Q: Which sequences are we starting from?

A: The target is the Pichia diphosphoinositol polyphosphate phosphohydrolase DDP1: MSYTKKETARVGREHQLYTKDNLRLVAGGIVLDGTHEKVLMISSAKHPDKWIIPKGGIEDDEVEDYGTAALREVWEEAGADCEIVKKIGQYKDHRLEKNSTDIGEWALCEFHFYQMKLKQLAIEWPESSTRLRRWCDYSEAKHELLKSKRPELLLALNDSDIVKNVDLLEYEHSNLKDTQLDNDDQYENI

The starting minibinder is: MDFDPFFPQIAAARTEEELFDVVERMRVKPIEGGTRATEDDYDTLAQLLFDAQERLKEIRAAQ

Predicted complex (target, then binder):
């Protein structure tokens, strides 16, 4: 008797939403400070030396507005009470450079990220016993996301309004107008 | 769930076909396992997918 895969062998939360292609729907928040120079990050619960963006599964009562899930997850994981500024975009944990196989098949999750502004930080929050939180500038956030092997989260951060370089040219321009820095290659692609 | 056994399987894959087979088994395990995958499990799976990409690059570079 051959083993037959069940059509709807569900794993995970009872209320978790999935795409038609069986991707887990996830929402998260890019919480920027007032100057857009820093993003709020959380430690991984399993590996507290790794830093990531707050995110989690979208539930069935959030089907009308994924932003609701993003706000909930940012609150639960980071203790941050926020307002949504805009939807940044959607991403996959896509992992293949395709040339000889089908394109795009390896993704497990579809991420929906929202840029947020902070209203208030709580001292105690639902996951405060297992998670740390930290404000990171772009350079720190990029380093941590690559160290955590999460380039798809870095893509979401890159599409936000975060300031990616301190404007050294404006500062130096006011002092050294005849010298220009060539900064067109300061960013690694993902 | 326990996704740790997939790390050495990715590292040991010597062909694209072997690697894709490991990745397919990873993809379906949260669905077929009958137990709930946690957010930590999905973070582990994201790391496994990253390792699979790097292993694929290595396999292709050796061919």

Q: Where does the binder sit?

A: Mainly its second and third helices meet the target. One stretch of the site is positively charged, with Arg24, Lys46, Lys50, Lys55, Lys149 and Arg150; another offers the nonpolar Trp106 and Leu108. Every structure and outcome here is predicted, and no binding has been measured.

Q: Is binding tighter or looser after changing the binder's phenylalanine 20 to leucine and alanine 46 to arginine?

A: Looser, as predicted. Leu20, in helix 2, keeps the target's Trp106 but loses Thr101. In helix 3, Ala46 lay against target Arg150; arginine pairs with target Asp93 but brings like charges together. That repulsion may explain why the binder shifts and its Asp43 loses salt bridges to target Lys55 and Arg150.

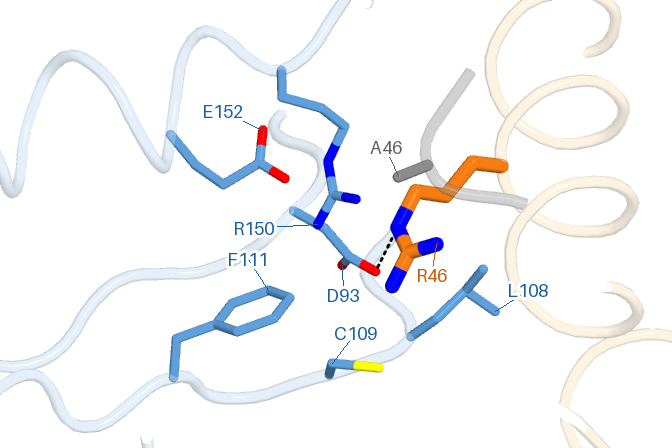
Alanine 46 to arginine near target Asp93 and Arg150, with the old side chain gray, the new one orange and target residues blue. Only one of the repeated predictions is pictured each time, with dashes for its possible hydrogen bonds; the text goes by what most predictions agree on, which may be fewer bonds.

Q: Do threonine 35 to aspartate and glutamine 47 to glutamate weaken or strengthen binding?

A: They strengthen predicted binding, making this variant the current lead. Position 47, in helix 3, trades a hydrogen bond with target Lys50 for a salt bridge and also meets Lys149. The loop residue Asp35 just grazes target Arg13. Added negative charge plausibly suits this surface, though neither substitution is tested alone.

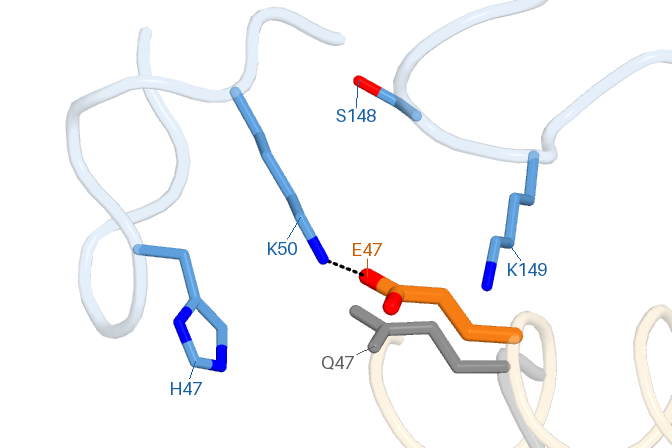
Glutamine 47 to glutamate, with target Lys50 and Lys149.

Q: Will aspartate 4 to asparagine and leucine 49 to histidine let the binder engage more strongly?

A: No, less strongly in the model. Asn4, in helix 1, gives up the salt bridge to target Lys46. His49, in helix 3, keeps leucine's target neighbors, His94 and Leu108, and hydrogen-bonds to the Trp106 backbone, but a polar ring may suit this spot less well.

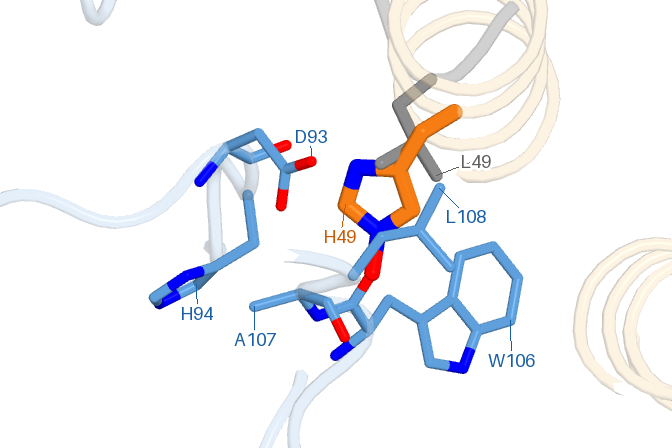
Leucine 49 to histidine, with target His94, Trp106 and Leu108.

Q: Do glycine 34 to glutamate and leucine 56 to methionine reduce the binder's hold?

A: No, the predicted hold is essentially unaffected, and the current lead stays. Loop position 34 has no lasting contact either way. Met56, late in helix 3, keeps target Leu96 and adds Trp106, without evident benefit.

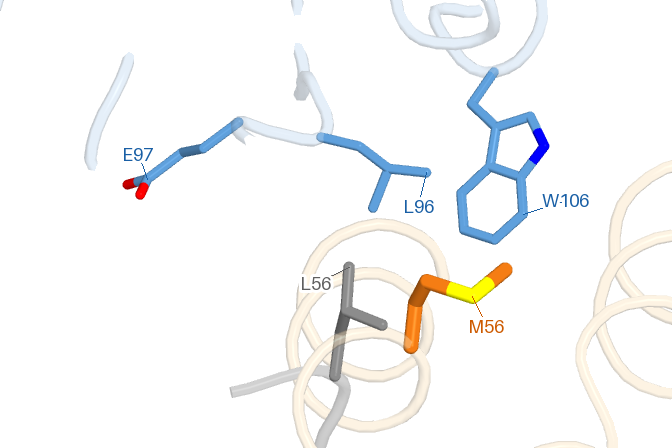
Leucine 56 to methionine, with target Leu96 and Trp106.

Q: Tighter or looser with valine 23 to arginine, glutamate 47 to phenylalanine and phenylalanine 50 to threonine?

A: Far looser, by prediction. Arg23 reaches from helix 2 to target Ile103 and Trp106, but Phe47 cannot form a salt bridge with target Lys50. Thr50, in helix 3, exchanges packing against target His94 and Pro151 for hydrogen bonds to Arg95 and the Lys149 backbone. These seem poor replacements for the charge pair and the ring.

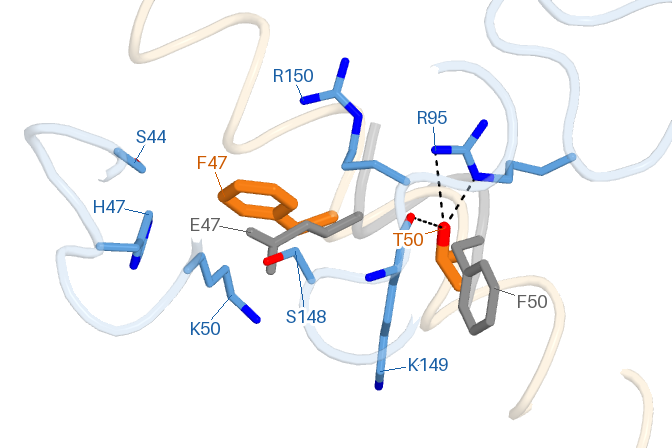
Glutamate 47 to phenylalanine and phenylalanine 50 to threonine, with target Lys50, Arg95 and Lys149.

Q: What do tyrosine 42 to phenylalanine and glutamine 53 to glycine do?

A: They weaken computed binding. Both lie in helix 3. Phe42 keeps target Arg24 but swaps Cys109 for Arg13. Gly53 loses the hydrogen bond to target His94, and glycine also tends to destabilize helices. Either substitution could be responsible.

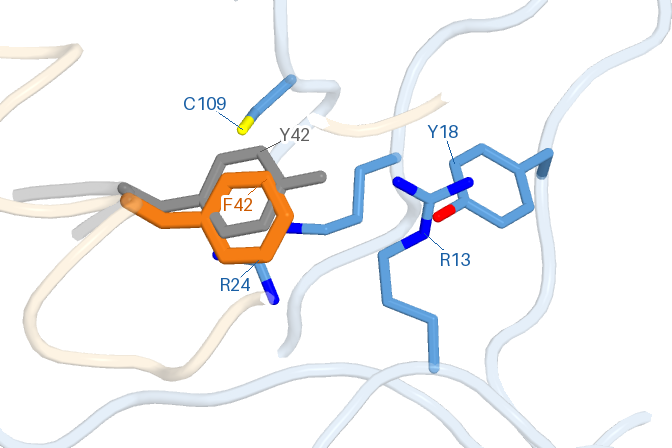
Tyrosine 42 to phenylalanine, with target Arg13, Arg24 and Cys109.

Q: Will glycine 34 to glutamine and glutamate 39 to tyrosine give stronger engagement?

A: No, weaker engagement is expected. Gln34 still finds no regular partner. Early in helix 3, Glu39 formed salt bridges with target Arg24 and Lys55 and touched Gly56. Tyrosine rests only on Arg24, so its rigid ring may fit this space poorly.

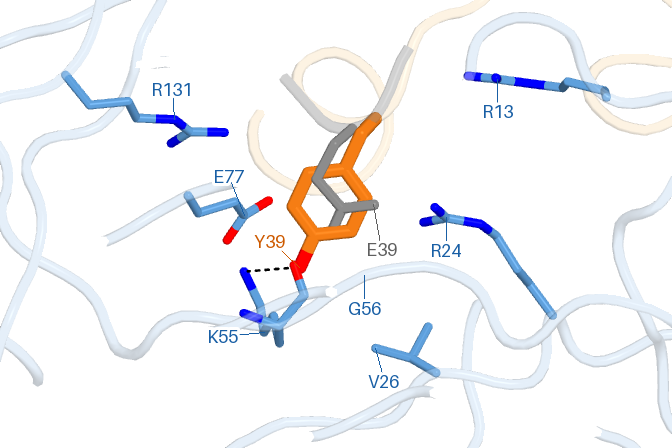
Glutamate 39 to tyrosine, with target Arg24, Lys55 and Gly56.

Q: Do aspartate 43 to glutamate and phenylalanine 50 to arginine loosen the hold?

A: Yes, the modelled hold is greatly reduced. Despite keeping its charge, Glu43 in helix 3 exchanges salt bridges with target Lys55 and Arg150 for a hydrogen bond to Ser44. Arg50 leaves target His94 and Pro151 and sits near Arg95, which probably repels it.

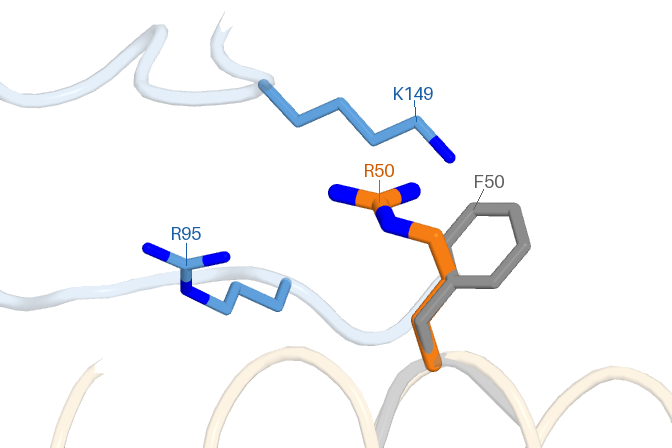
Phenylalanine 50 to arginine near target Arg95 and Lys149, with the old binder laid onto the new pose.

Q: Tighter or looser after leucine 49 to aspartate, aspartate 51 to asparagine and arginine 60 to valine?

A: Much looser, the model says. All lie in helix 3, and the binder shifts. Asp49 hardly reaches target His94 and Leu108, Asn51 reduces a salt bridge with target Lys149 to a hydrogen bond, and Val60 loses a hydrogen bond to the target's Glu97 backbone. Charge at 49, where leucine packed, is likely costly.

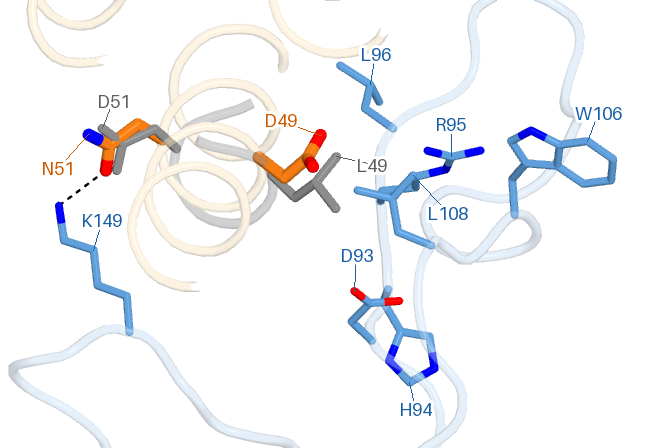
Leucine 49 to aspartate and aspartate 51 to asparagine, with target His94, Leu108 and Lys149.

Q: Do leucine 19 to methionine, isoleucine 31 to arginine and glutamate 32 to glutamine weaken or strengthen binding?

A: Neither; predicted binding is about steady, so they are not kept. From previously marginal positions in helix 2, Met19 reaches target Trp106, and Arg31 meets target Tyr18 and hydrogen-bonds to Asn22. Gln32, in the loop, stays uninvolved. Losing the binder's Gln53 bond to target His94 may offset the gains.

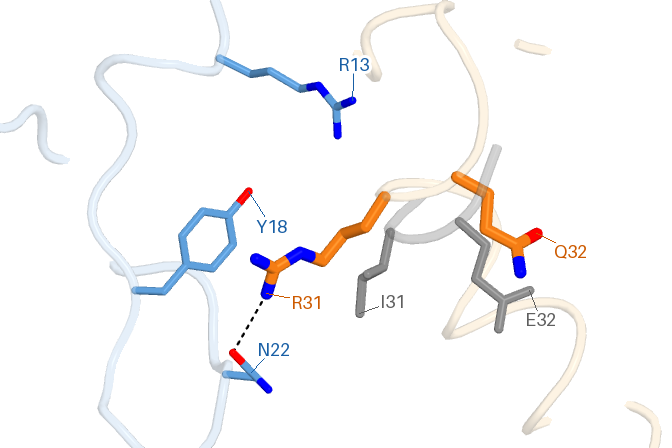
Isoleucine 31 to arginine and glutamate 32 to glutamine, with target Tyr18 and Asn22.

Q: Will glycine 34 to tryptophan, leucine 49 to serine and phenylalanine 50 to methionine improve engagement?

A: No, it is predicted to weaken. Trp34 only brushes target Arg13, and Met50 retains the ring's target partners, His94, Lys149 and Pro151. Small, polar Ser49 no longer reaches target Leu108, making it the likeliest cause.

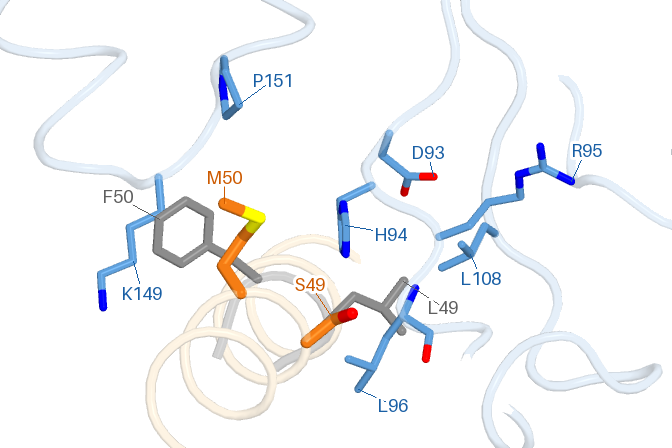
Leucine 49 to serine and phenylalanine 50 to methionine, with target His94, Leu108 and Pro151.

Q: Is the hold reduced by glutamate 47 to arginine, leucine 49 to alanine and phenylalanine 50 to glutamine?

A: Yes, sharply, in the prediction. Arg47 forfeits the salt bridge to target Lys50 and brings positive charge beside Lys149. Ala49 touches target Trp106 instead of His94 and Leu108, while Gln50 keeps Lys149 and Pro151 but loses His94. Charge matching and nonpolar packing probably both suffer.

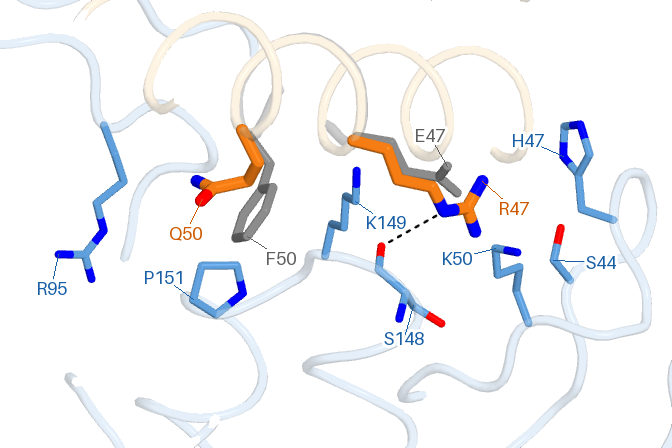
Glutamate 47 to arginine and phenylalanine 50 to glutamine, with target Lys50, Lys149 and Pro151.

Q: Tighter or looser with alanine 46 to glutamine, aspartate 51 to tryptophan and alanine 52 to leucine?

A: Predicted looser. Gln46 keeps target Arg150 and hydrogen-bonds to Asp93, and neighboring helix residue Leu52 reaches target Ile103, but Trp51 loses the salt bridge to target Lys149. The binder shifts, as it did with Arg46, suggesting little room at 46.

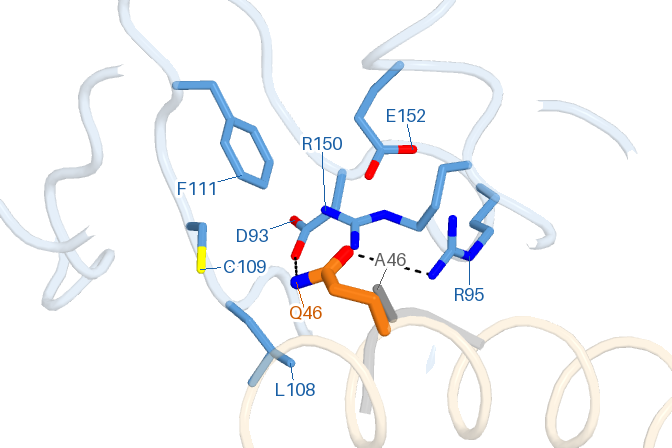
Alanine 46 to glutamine, with target Asp93 and Arg150.

Q: Do phenylalanine 20 to leucine and alanine 61 to arginine weaken or strengthen binding?

A: They strengthen it in the model, and this variant becomes the current lead. Leu20 keeps target Trp106 and trades Lys98 for Ile103, a good nonpolar match. The binder's Arg27 gains hydrogen bonds to the backbone of target Trp106 and Ala107. Arg61, near the binder's end, makes no lasting contact, so its role is unexplained. Leu20's success here suggests Arg46 was the trouble in their earlier pairing.

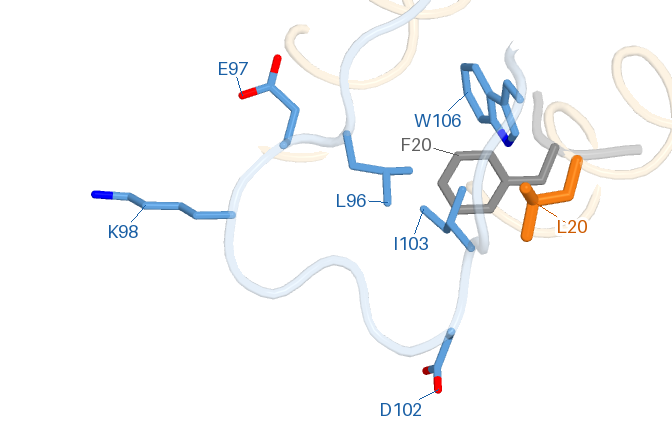
Phenylalanine 20 to leucine, with target Lys98, Ile103 and Trp106.

Q: Will leucine 20 to tryptophan and arginine 27 to leucine make the binder engage more strongly?

A: No, less strongly, as computed. Trp20 keeps target Trp106 but loses Ile103. Leu27, also in helix 2, still touches target Leu108, but its side chain cannot make arginine's hydrogen bonds to the target backbone, which likely matters.

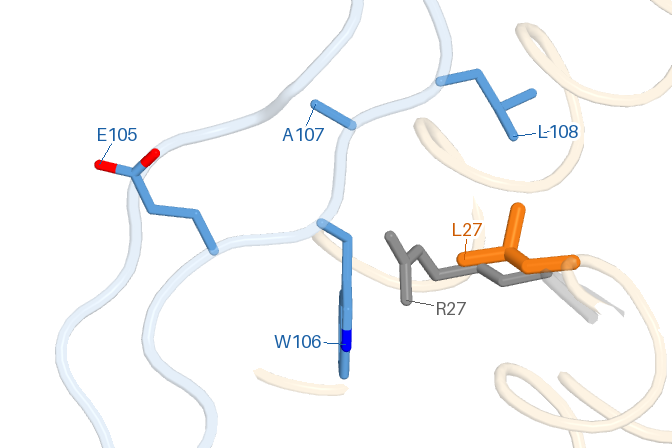
Arginine 27 to leucine, with target Trp106, Ala107 and Leu108.

Q: Do aspartate 4 to glutamate, glutamate 39 to methionine and threonine 44 to valine reduce the hold?

A: No, the predicted hold becomes firmer, giving a new current lead. Glu4 swaps the salt bridge to target Lys46 for a hydrogen bond to His47. Met39 gives up its salt bridges but lies along target Val26, Lys55 and Gly56, perhaps flexing where tyrosine could not. Val44, in helix 3, settles against target Lys46 and His47, where threonine made little contact. Better packing may outweigh the lost charge pairs, though the credit cannot be divided.

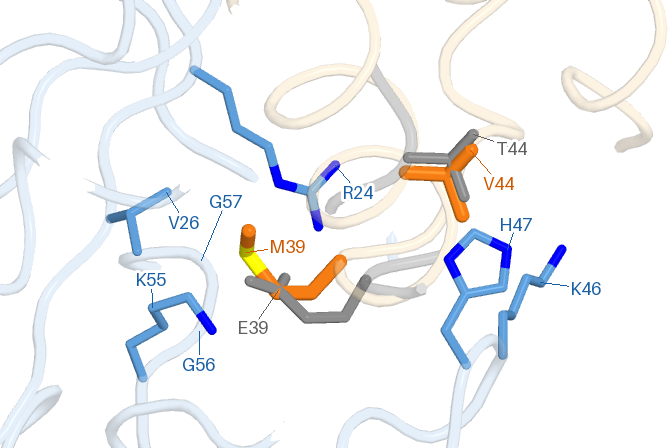
Glutamate 39 to methionine and threonine 44 to valine, with target Val26, Lys46, His47 and Lys55.

Q: Which design is best overall?

A: That last variant, predicted to bind far better than the start, with a confidently modelled interface. It carries Glu4, Leu20, Asp35, Met39, Val44, Glu47 and Arg61: MDFEPFFPQIAAARTEEELLDVVERMRVKPIEGGDRATMDDYDVLAELLFDAQERLKEIRRAQ

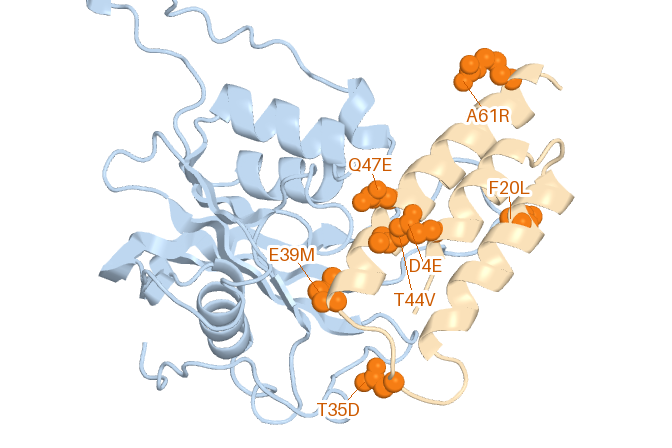
The final complex, with the target pale blue, the binder pale orange and side chains that differ from the start as orange spheres.

Q: What does this target want from a binder?

A: The predictions favor a third helix that combines acidic and nonpolar side chains, though grouped substitutions make each assignment an inference. The binder's Asp43 pairs with target Lys55 and Arg150, Glu47 with Lys50, and Asp51 with Lys149. Its Leu49 covers target Leu108, Phe50 meets Lys149 and Pro151, Tyr42 meets Arg24 and Cys109, and Met39 and Val44 add nonpolar packing. From helix 2, Leu20 fits target Ile103 and Trp106, while Arg27 bonds to the target backbone.

They disfavor enlarging the binder's Ala46, placing small or polar residues at 49 and 50, putting arginine at 46, 47 or 50 beside the target's positive charges, and removing Arg27's hydrogen bonds.